Binding a helix and its neighbouring loops on nucleoside 2-deoxyribosyltransferase

The binder covers a helix of the target and the loops beside it, a surface where hydrophobic side chains lie among lysines, an arginine and exposed backbone groups. The target is a nucleoside 2-deoxyribosyltransferase from Enterococcaceae, and the design is a 75-residue minibinder that meets it with four strands and a loop. All structures and binding outcomes here come from computation, and none has been measured.

Target sequence: MNEVGNITVYVGGGMLTAGEQFMREKEKKAISKLGLTPYAPQDDKEINDKQNQTEHTNNGLAERIFDKDTKAMIAADVLVFEISNNNIGTTAEVGQWAMIHRMAKLIDDETINELAKKPIFFHTTDIRDTDIPESGWRRSHSYNQYLIGSVLECNPKGIQSWDEIEQELINLRTKQ

Starting binder sequence: SLIEMMEDIGFDAQAAEQIEEYYRQYIFSNGEIDLNVQVLEKGGEKKAKLQVFDDDVEDKAALQRVEDVLEEFVQ

Predicted structure:
Amino acid sequence: MNEVGNITVYVGGGMLTAGEQFMREKEKKAISKLGLTPYAPQDDKEINDKQNQTEHTNNGLAERIFDKDTKAMIAADVLVFEISNNNIGTTAEVGQWAMIHRMAKLIDDETINELAKKPIFFHTTDIRDTDIPESGWRRSHSYNQYLIGSVLECNPKGIQSWDEIEQELINLRTKQ
Amino acid sequence: SLIEMMEDIGFDAQAAEQIEEYYRQYIFSNGEIDLNVQVLEKGGEKKAKLQVFDDDVEDKAALQRVEDVLEEFVQ
């Protein structure tokens, strides 16, 4: 990256399974190829540094993970989330940003307004969200509707393809 | 099985995980190409979705063999 104010991108989504980890790494690679700076929570060396972890230091781990990830999202210039019914942590993150967007409509607060301006994009690679038709009823693996409402609160474009998100990122880079 | 079919074309399973009752995920590799394959089997219907780690893969023949295996598997 060769400019002051290099755009950083928070890469959100599930990280528990090998397939989820694969996708996060693929996304980071694609974002890096655009000349942007990706960050995914699985990159956090402070949490994964075995030399600094003891039984005593594992107290408060959940609080430290929450704090670290929340700070990373706030610090990033752009948020990109993979949406899944199977990752409750990512769902919680999306809910937080949906509430920020809602509060920006209710309160004229400088901090909330700035947070609500942060671009947020959503995608899915889940096979259950495919073009295969369902025979007259909801797909058994359709997304939770409150989650989709939260996505739409953050971005009225809803769920986009990865190619569409790359174009959004390119557009943001050009505006800088 | 999908693992055996993929082995026949040179791809070894690096991970196989049951995500939900009807939904599995696999990581396959031949040492140069890494793949994420999602499989959904429900009510006699099978679906597979392929993600290639590096979209700029030079060995197009290897990818075609993978796509052929997945097409056969879901029939």
């Amino acid at each position: 990256m060769n400019e002051v104010g290099n755009i950083t991108v928070y890469v959100g989504g599930g990280m528990l399974t090998a397939g989820e980890q694969f996708m996060r790494e693929k996304e980071k690679k694609a974002i890096s190829k655009l000349g942007l700076t990706p960050y995914a929570p699985q990159d956090d060396k402070e949490i994964n540094d075995k030399q600094n972890q003891t039984e005593h230091t594992n107290n408060g781990l959940a609080e430290r993970i929450f704090d670290k990830d929340t700070k990373a999202m706030i610090a990033a210039d752009v948020l990109v989330f993979e949406i899944s019914n199977n990752n409750i942590g990512t769902t919680a993150e999306v809910g937080q940003w949906a509430m920020i967007h809602r509060m920006a409509k209710l309160i004229d607060d400088e901090t909330i307004n700035e947070l609500a301006k942060k671009p947020i994009f959503f995608h899915t690679t889940d096979i259950r969200d495919t073009d295969i038709p369902e025979s007259g009823w909801r797909r058994s693996h359709s997304y939770n509707q409150y989650l989709i409402g939260s996505v739409l609160e953050c971005n009225p474009k809803g769920i986009q393809s990865w190619d569409e998100i790359e174009q959004e990122l390119i557009n943001l880079r050009t505006k800088q | 099985s999908l693992i055996e079919m993929m082995e026949d074309i040179g791809f070894d399973a690096q991970a196989a995980e049951q995500i939900e009752e009807y939904y599995r995920q696999y990581i396959f590799s031949n040492g140069e190409i890494d793949l994420n394959v999602q499989v959904l089997e429900k009510g006699g219907e099978k679906k597979a979705k392929l993600q290639v780690f590096d979209d700029d893969v030079e060995d197009k023949a290897a990818l075609q063999r993978v796509e052929d295996v997945l097409e056969e598997f879901v029939q």

The target's helix presents Phe22 and Met23, then Lys26, Lys29 and Lys33, while a nearby loop presents Thr125, Ile127 and Arg128. Each step makes one or more replacements in the reference, the best binder so far, which to begin with is the starting design.

The first step, Asn36Leu, is predicted to impair binding severely. On the binder's third strand, Asn36 rests against the target's Phe22, and leucine extends that contact to Gly19 and Met23. Binder Phe53 also gains contacts, but hydrogen bonds disappear from binder Gln38 and Lys49 to the target's loop backbone and from binder Val52 to target Lys26. The extra hydrophobic packing seems to shift the binder at the expense of its polar contacts.

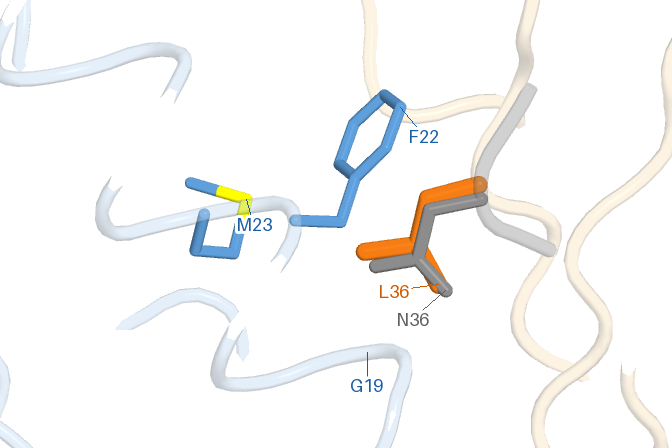
Asn36Leu beside target Gly19, Phe22 and Met23, with the old side chain gray, the new one orange and the target's residues blue. The close-ups each come from a single predicted structure, whose polar contacts are dashed; only those that persist from model to model count as bonds in the text.

With Lys47Arg, predicted binding is essentially unchanged. The lysine, on the fourth strand, only grazes target Ile127, whereas arginine lies against it and hydrogen-bonds to its backbone. The added contact brings no evident benefit, and the reference keeps lysine.

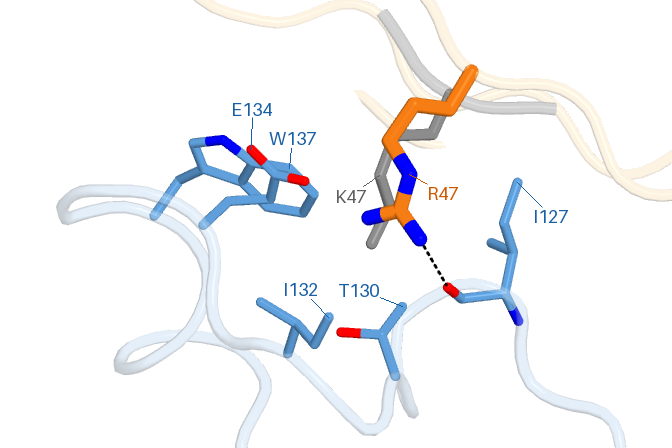
Lys47Arg with target Ile127, Thr130, Ile132, Glu134 and Trp137.

Glu20Leu is expected to hurt badly. This first-strand glutamate forms a salt bridge with target Arg128 and a hydrogen bond with target Asn86. Leucine can do neither, and the variant has no reliable modelled placement on the target, which suggests that the polar link is an important anchor.

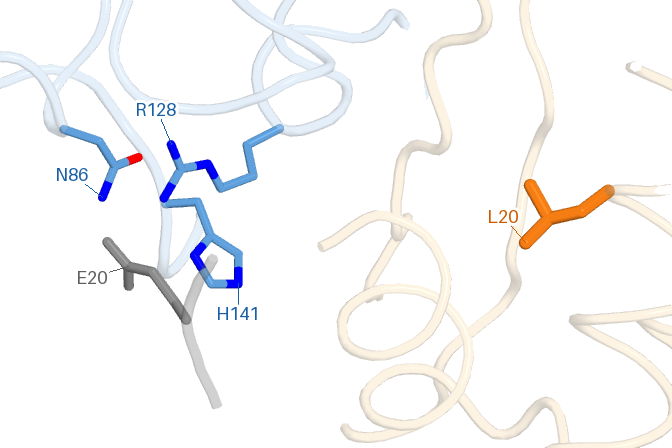
Glu20Leu, overlaid on the reference pose, near target Asn86, Arg128 and His141.

Next comes Asn36Glu/Gln38Tyr/Gln51Ala, for which predicted binding is far weaker, with no dependable pose. In the reference, these binder residues touch target Phe22, the backbone of Thr125 and Ile127, and Met23, respectively. A charge beside a phenyl ring, a bulky ring replacing a hydrogen-bonding amide, or a shortened side chain could each be responsible.

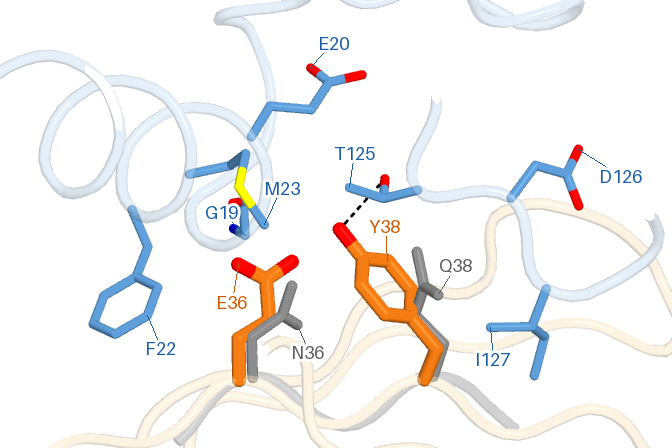
Gln38Tyr and Asn36Glu near target Phe22, Met23, Thr125 and Ile127.

Glu17Lys/Glu20Tyr/Asp54Pro is predicted to be very harmful. Binder Glu17 lies against target Thr17 and Ala18, while binder Glu20 and Asp54 pair with target Arg128 and Lys33. The variant removes all these carboxylates and cannot be placed with confidence. Lost charge pairing is a plausible cause, though proline may also distort the binder's loop.

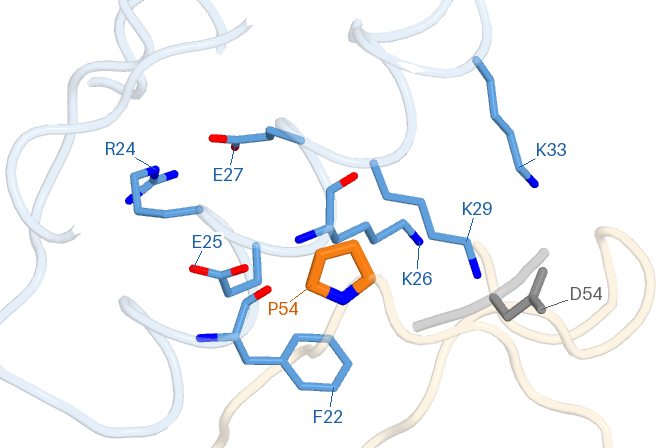
Asp54Pro, overlaid on the reference pose, near target Lys26, Lys29 and Lys33.

For Gln38Ile/Leu40Ala/Ala48Arg, the prediction is much weaker binding. Isoleucine cannot reproduce the side-chain hydrogen bonds of binder Gln38, and alanine removes most of the leucine that covers target Ile127 and Arg128. Arginine adds bulk where binder Ala48 only skims Ile127. No convincing complex emerges, and the effects cannot be separated.

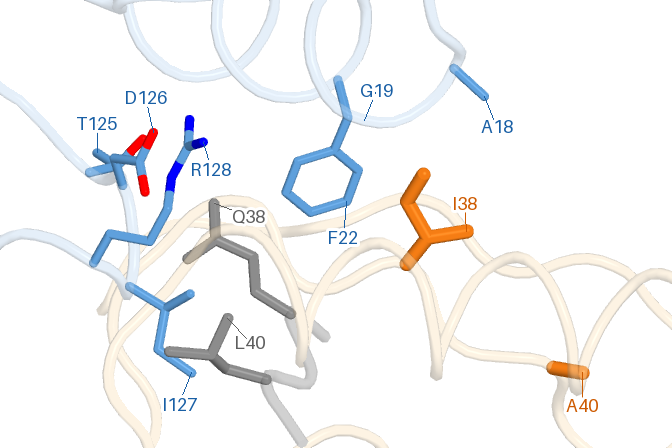
Gln38Ile and Leu40Ala, overlaid on the reference pose, near target Thr125, Ile127 and Arg128.

The step Glu17Tyr/Leu35Met/Gln51Lys is expected to hurt greatly. In the reference, binder Glu17 hydrogen-bonds to the backbone of target Ala18, Leu35 brushes target Phe22, and Gln51 sits on target Met23. The variant's position is uncertain, so the contacts offer little explanation, although a lysine at 51 might be unwelcome near the target's Lys26.

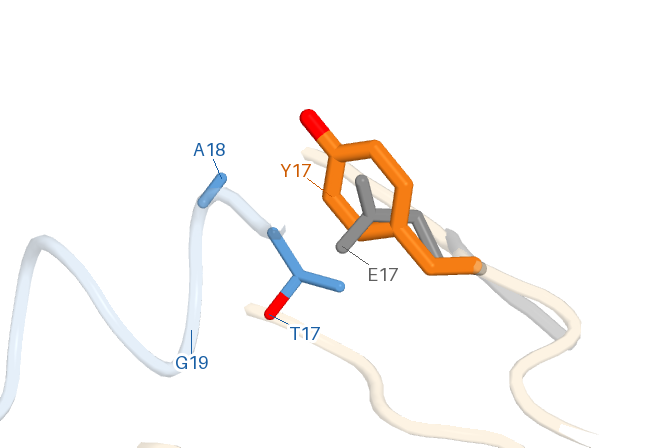
Gln38's neighbouring site is not drawn in this view of Glu17Tyr beside target Thr17, Ala18 and Gly19.

Gln38Leu alone is predicted to impair binding. The glutamine lies on target Ile127 and hydrogen-bonds to the backbone there and at Thr125, while leucine merely rests against Thr125. Binder Tyr23 picks up a bond to the Ile127 backbone, and binder Glu17 loses its packing on Ala18. This stretch of target backbone apparently wants a polar partner at 38, so glutamine stays.

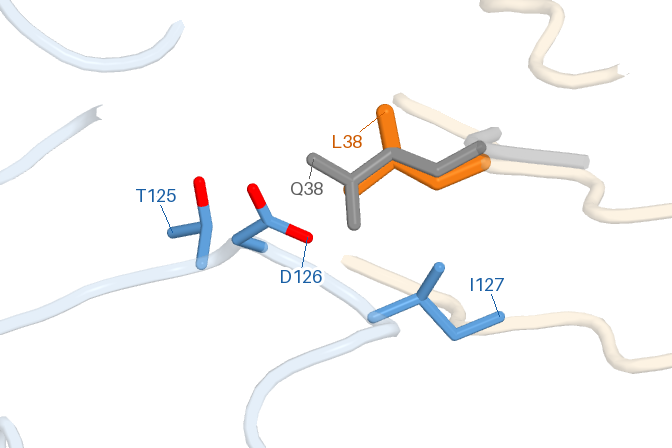
Gln38Leu beside target Thr125, Asp126 and Ile127.

Glu20Asp is predicted to improve binding. Aspartate keeps the salt bridge to target Arg128 but gives up the hydrogen bond to Asn86, and binder Glu17 no longer packs against target Ala18. The contacts alone do not explain the gain, though a shorter side chain may hold the charge in place with less flexibility. Together with the leucine result, this points to Arg128 as the partner that matters. The Asp20 design becomes the reference.

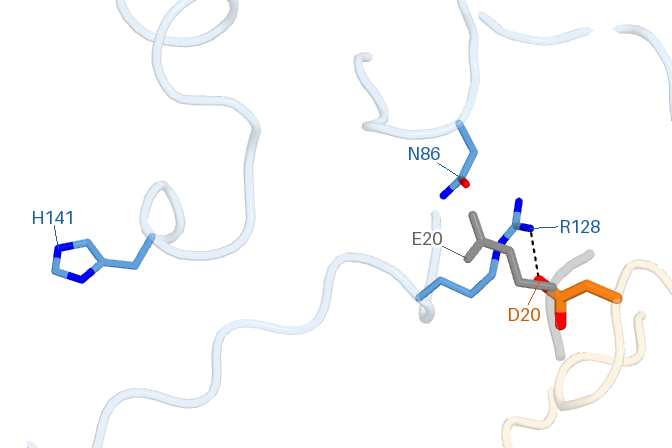
Glu20Asp with target Asn86, Arg128 and His141.

With Gln25Glu/Gln51Phe/Phe53Leu, predicted binding is stronger. On the binder's second strand, Glu25 keeps the glutamine's hydrogen bonds to target Thr17 and the Gly19 backbone. Phe51 reaches beyond target Met23 to Lys26 and Thr125, and Leu53 retains the old ring's contacts with target Phe22, Glu25, Lys26 and Lys29. Binder Glu17 loses its bond to the Ala18 backbone. The broader packing at 51 is an attractive explanation, but none of the replacements is tested alone. All three enter the reference.

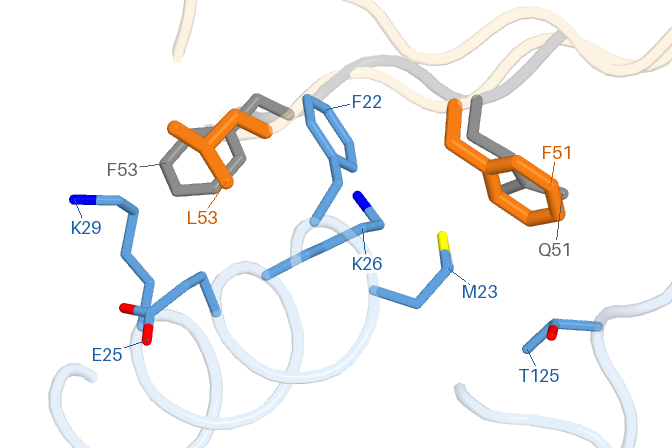
Phe53Leu and Gln51Phe against target Phe22, Met23, Glu25, Lys26, Lys29 and Thr125.

Glu17Met/Tyr23Ala/Asn36Gln is predicted to be strongly harmful. Binder Glu17 now hardly reaches the target, but Tyr23 covers target Ile127 and Arg128, and Asn36 both touches Phe22 and hydrogen-bonds to the Gly19 backbone. Removing the ring or lengthening the amide could account for the absence of a trustworthy pose.

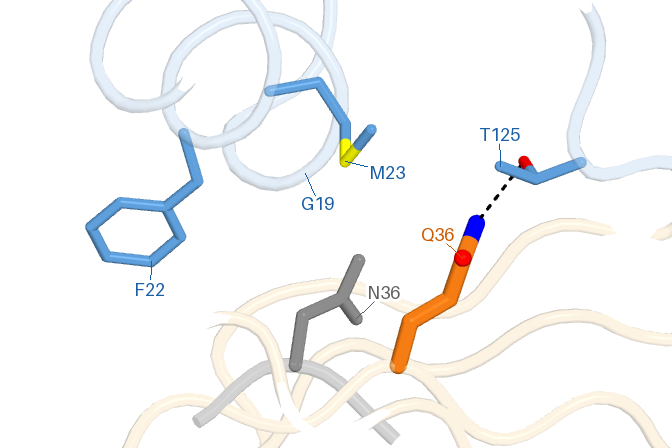
Asn36Gln near target Gly19, Phe22, Met23 and Thr125.

Predicted binding after Ile27Val/Gln38Asp/Glu45Asn is far weaker. Binder Val27 still touches target Ala18 but falls short of Phe22. Asp38 stays against target Ile127 without the backbone hydrogen bonds, and Asn45 loses the glutamate's packing and hydrogen bond with target Trp137. Other contacts shift, with both gains and losses. Each new side chain is shorter than the old one, so lost reach may be the common problem.

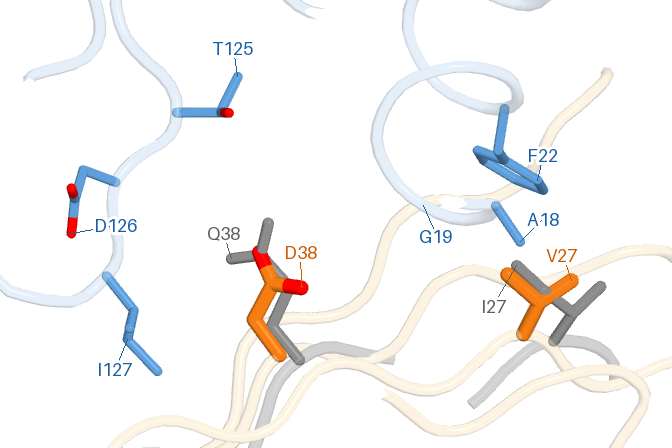
Ile27Val and Gln38Asp near target Ala18, Phe22, Thr125 and Ile127.

Tyr23Asp/Leu40Tyr/Leu53His is expected to hurt considerably. Binder Tyr23 and Leu40 share the target's Ile127 and Arg128, with Leu40 also reaching Trp137, while Leu53 lies along the helix by Phe22. The replacements alter size and polarity at both patches, and no reliable arrangement is found. Any of them could spoil the fit.

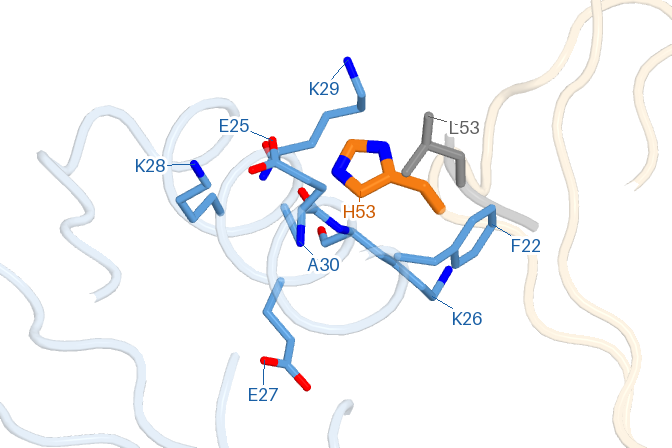
Leu53His, overlaid on the reference pose, near target Phe22, Glu25, Lys26 and Lys29.

Lys42Glu is predicted to be harmless. The third-strand lysine leans on target Trp137, whereas glutamate leaves that ring and makes only a glancing contact with target Arg138. Reversing the charge offers no clear advantage, and the reference is unchanged.

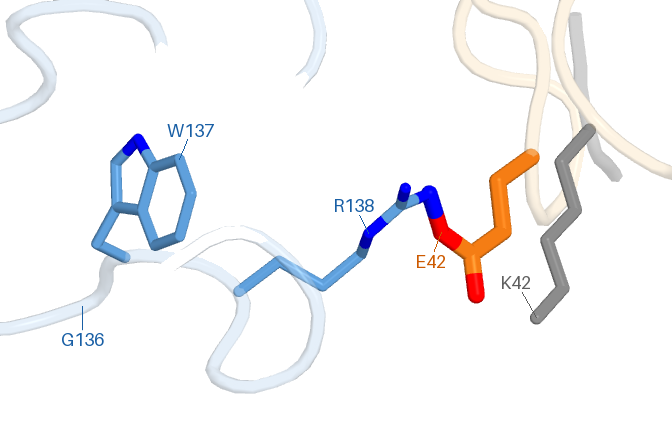
Lys42Glu beside target Gly136, Trp137 and Arg138.

Phe51Tyr leaves predicted binding about where it was. Tyrosine preserves the packing on target Met23, Lys26 and Thr125 and adds a hydrogen bond to the Thr125 backbone. That bond may only repay the cost of taking the hydroxyl out of water. Either ring appears to suit the site, and phenylalanine is retained.

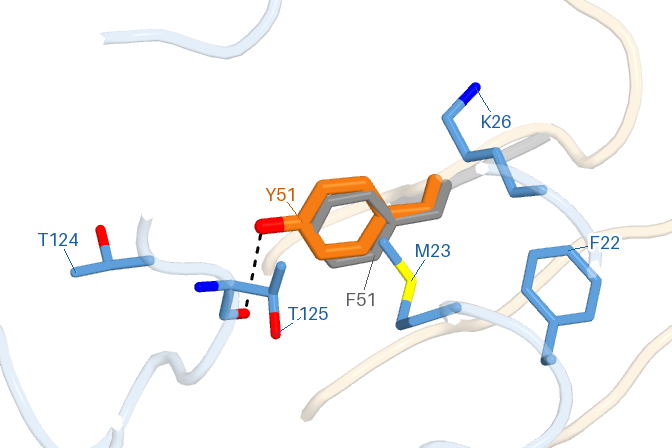
Phe51Tyr with target Phe22, Met23, Lys26, Thr124 and Thr125.

Asp54Trp is predicted to impair binding sharply. In the binder's loop, Asp54 lies against target Lys29 and forms a salt bridge with Lys33. Tryptophan removes the charge and adds a large ring, leaving the binder without a well-defined pose. This basic part of the helix seems to prefer a small acidic partner, consistent with the earlier variant containing proline here.

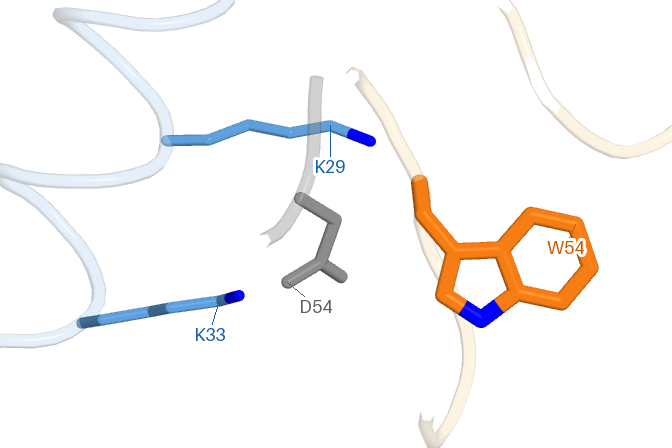
Asp54Trp near target Lys29 and Lys33.

Lys42Asp is expected to neither help nor hurt. Aspartate gives up the lysine's contact with target Trp137 and finds no lasting substitute. As with glutamate, the result suggests that this contact contributes little, and the reference keeps Lys42.

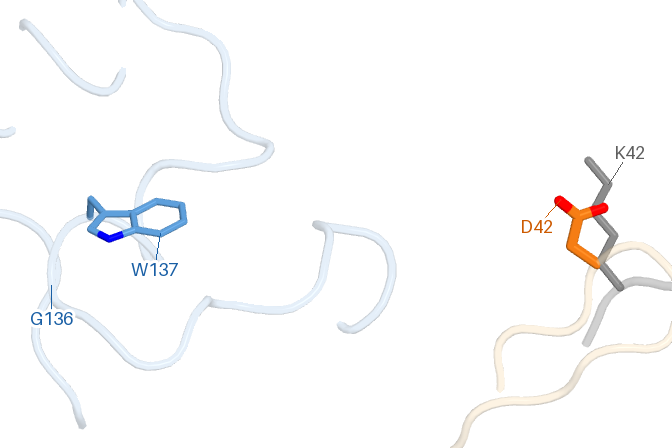
Lys42Asp near target Gly136 and Trp137.

With Leu35Gln/Glu45Gln/Phe51Arg, predicted binding is much weaker and the pose unreliable. Binder Leu35 has only a marginal contact with target Phe22, Glu45 engages Trp137, and Phe51 sits among Met23, Lys26 and Thr125. Exchanging that ring for a positive charge beside Lys26 is a reasonable suspect, but the other replacements may contribute.

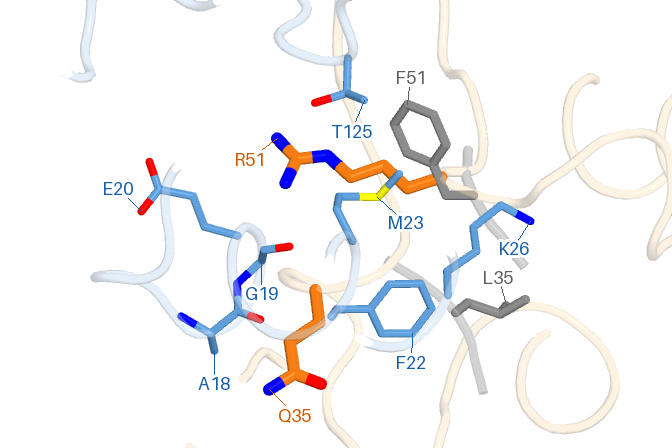
Phe51Arg and Leu35Gln, overlaid on the reference pose, near target Phe22, Met23, Lys26 and Thr125.

The best design overall carries Glu20Asp/Gln25Glu/Gln51Phe/Phe53Leu. Its predicted binding is far stronger than that of the starting design, and its interface is modelled with confidence.

Final binder sequence: SLIEMMEDIGFDAQAAEQIDEYYREYIFSNGEIDLNVQVLEKGGEKKAKLFVLDDDVEDKAALQRVEDVLEEFVQ

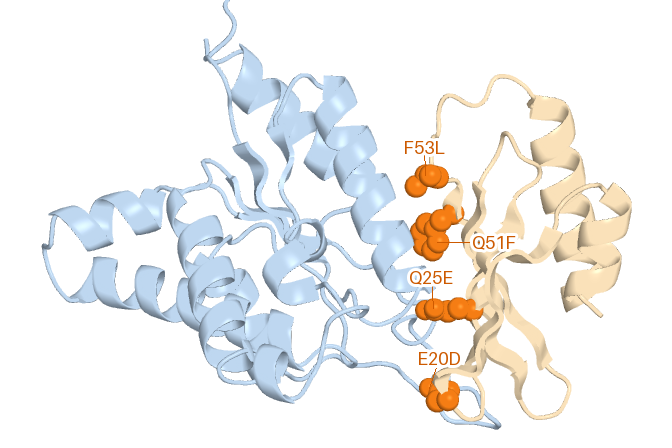
The final complex, with the target pale blue, the binder pale orange and the side chains that differ from the start as orange spheres.

The predictions favor a binder that answers the target's positive charges with carboxylates. Aspartate is preferred at binder position 20, facing Arg128, and at 54, facing Lys33, with Asp55 and Asp56 also pairing with the helix's lysines. They also favor polar partners for exposed target backbone: Gln38 for Thr125 and Ile127, and Asn36 and Glu25 for Gly19.

Between these anchors, the favored design places an aromatic ring at 51 over target Met23, Ile27 and Leu53 against Phe22, and Tyr23 and Leu40 over Ile127 and Arg128. Glu45 meets target Trp137. Support for most of these choices comes from combined replacements, so their individual weights are uncertain. Positions 42 and 47 tolerate the replacements tried. What the predictions most clearly advise against is trading the acids at 20 and 54 or the amides at 36 and 38 for hydrophobic side chains, even when the exchange adds packing.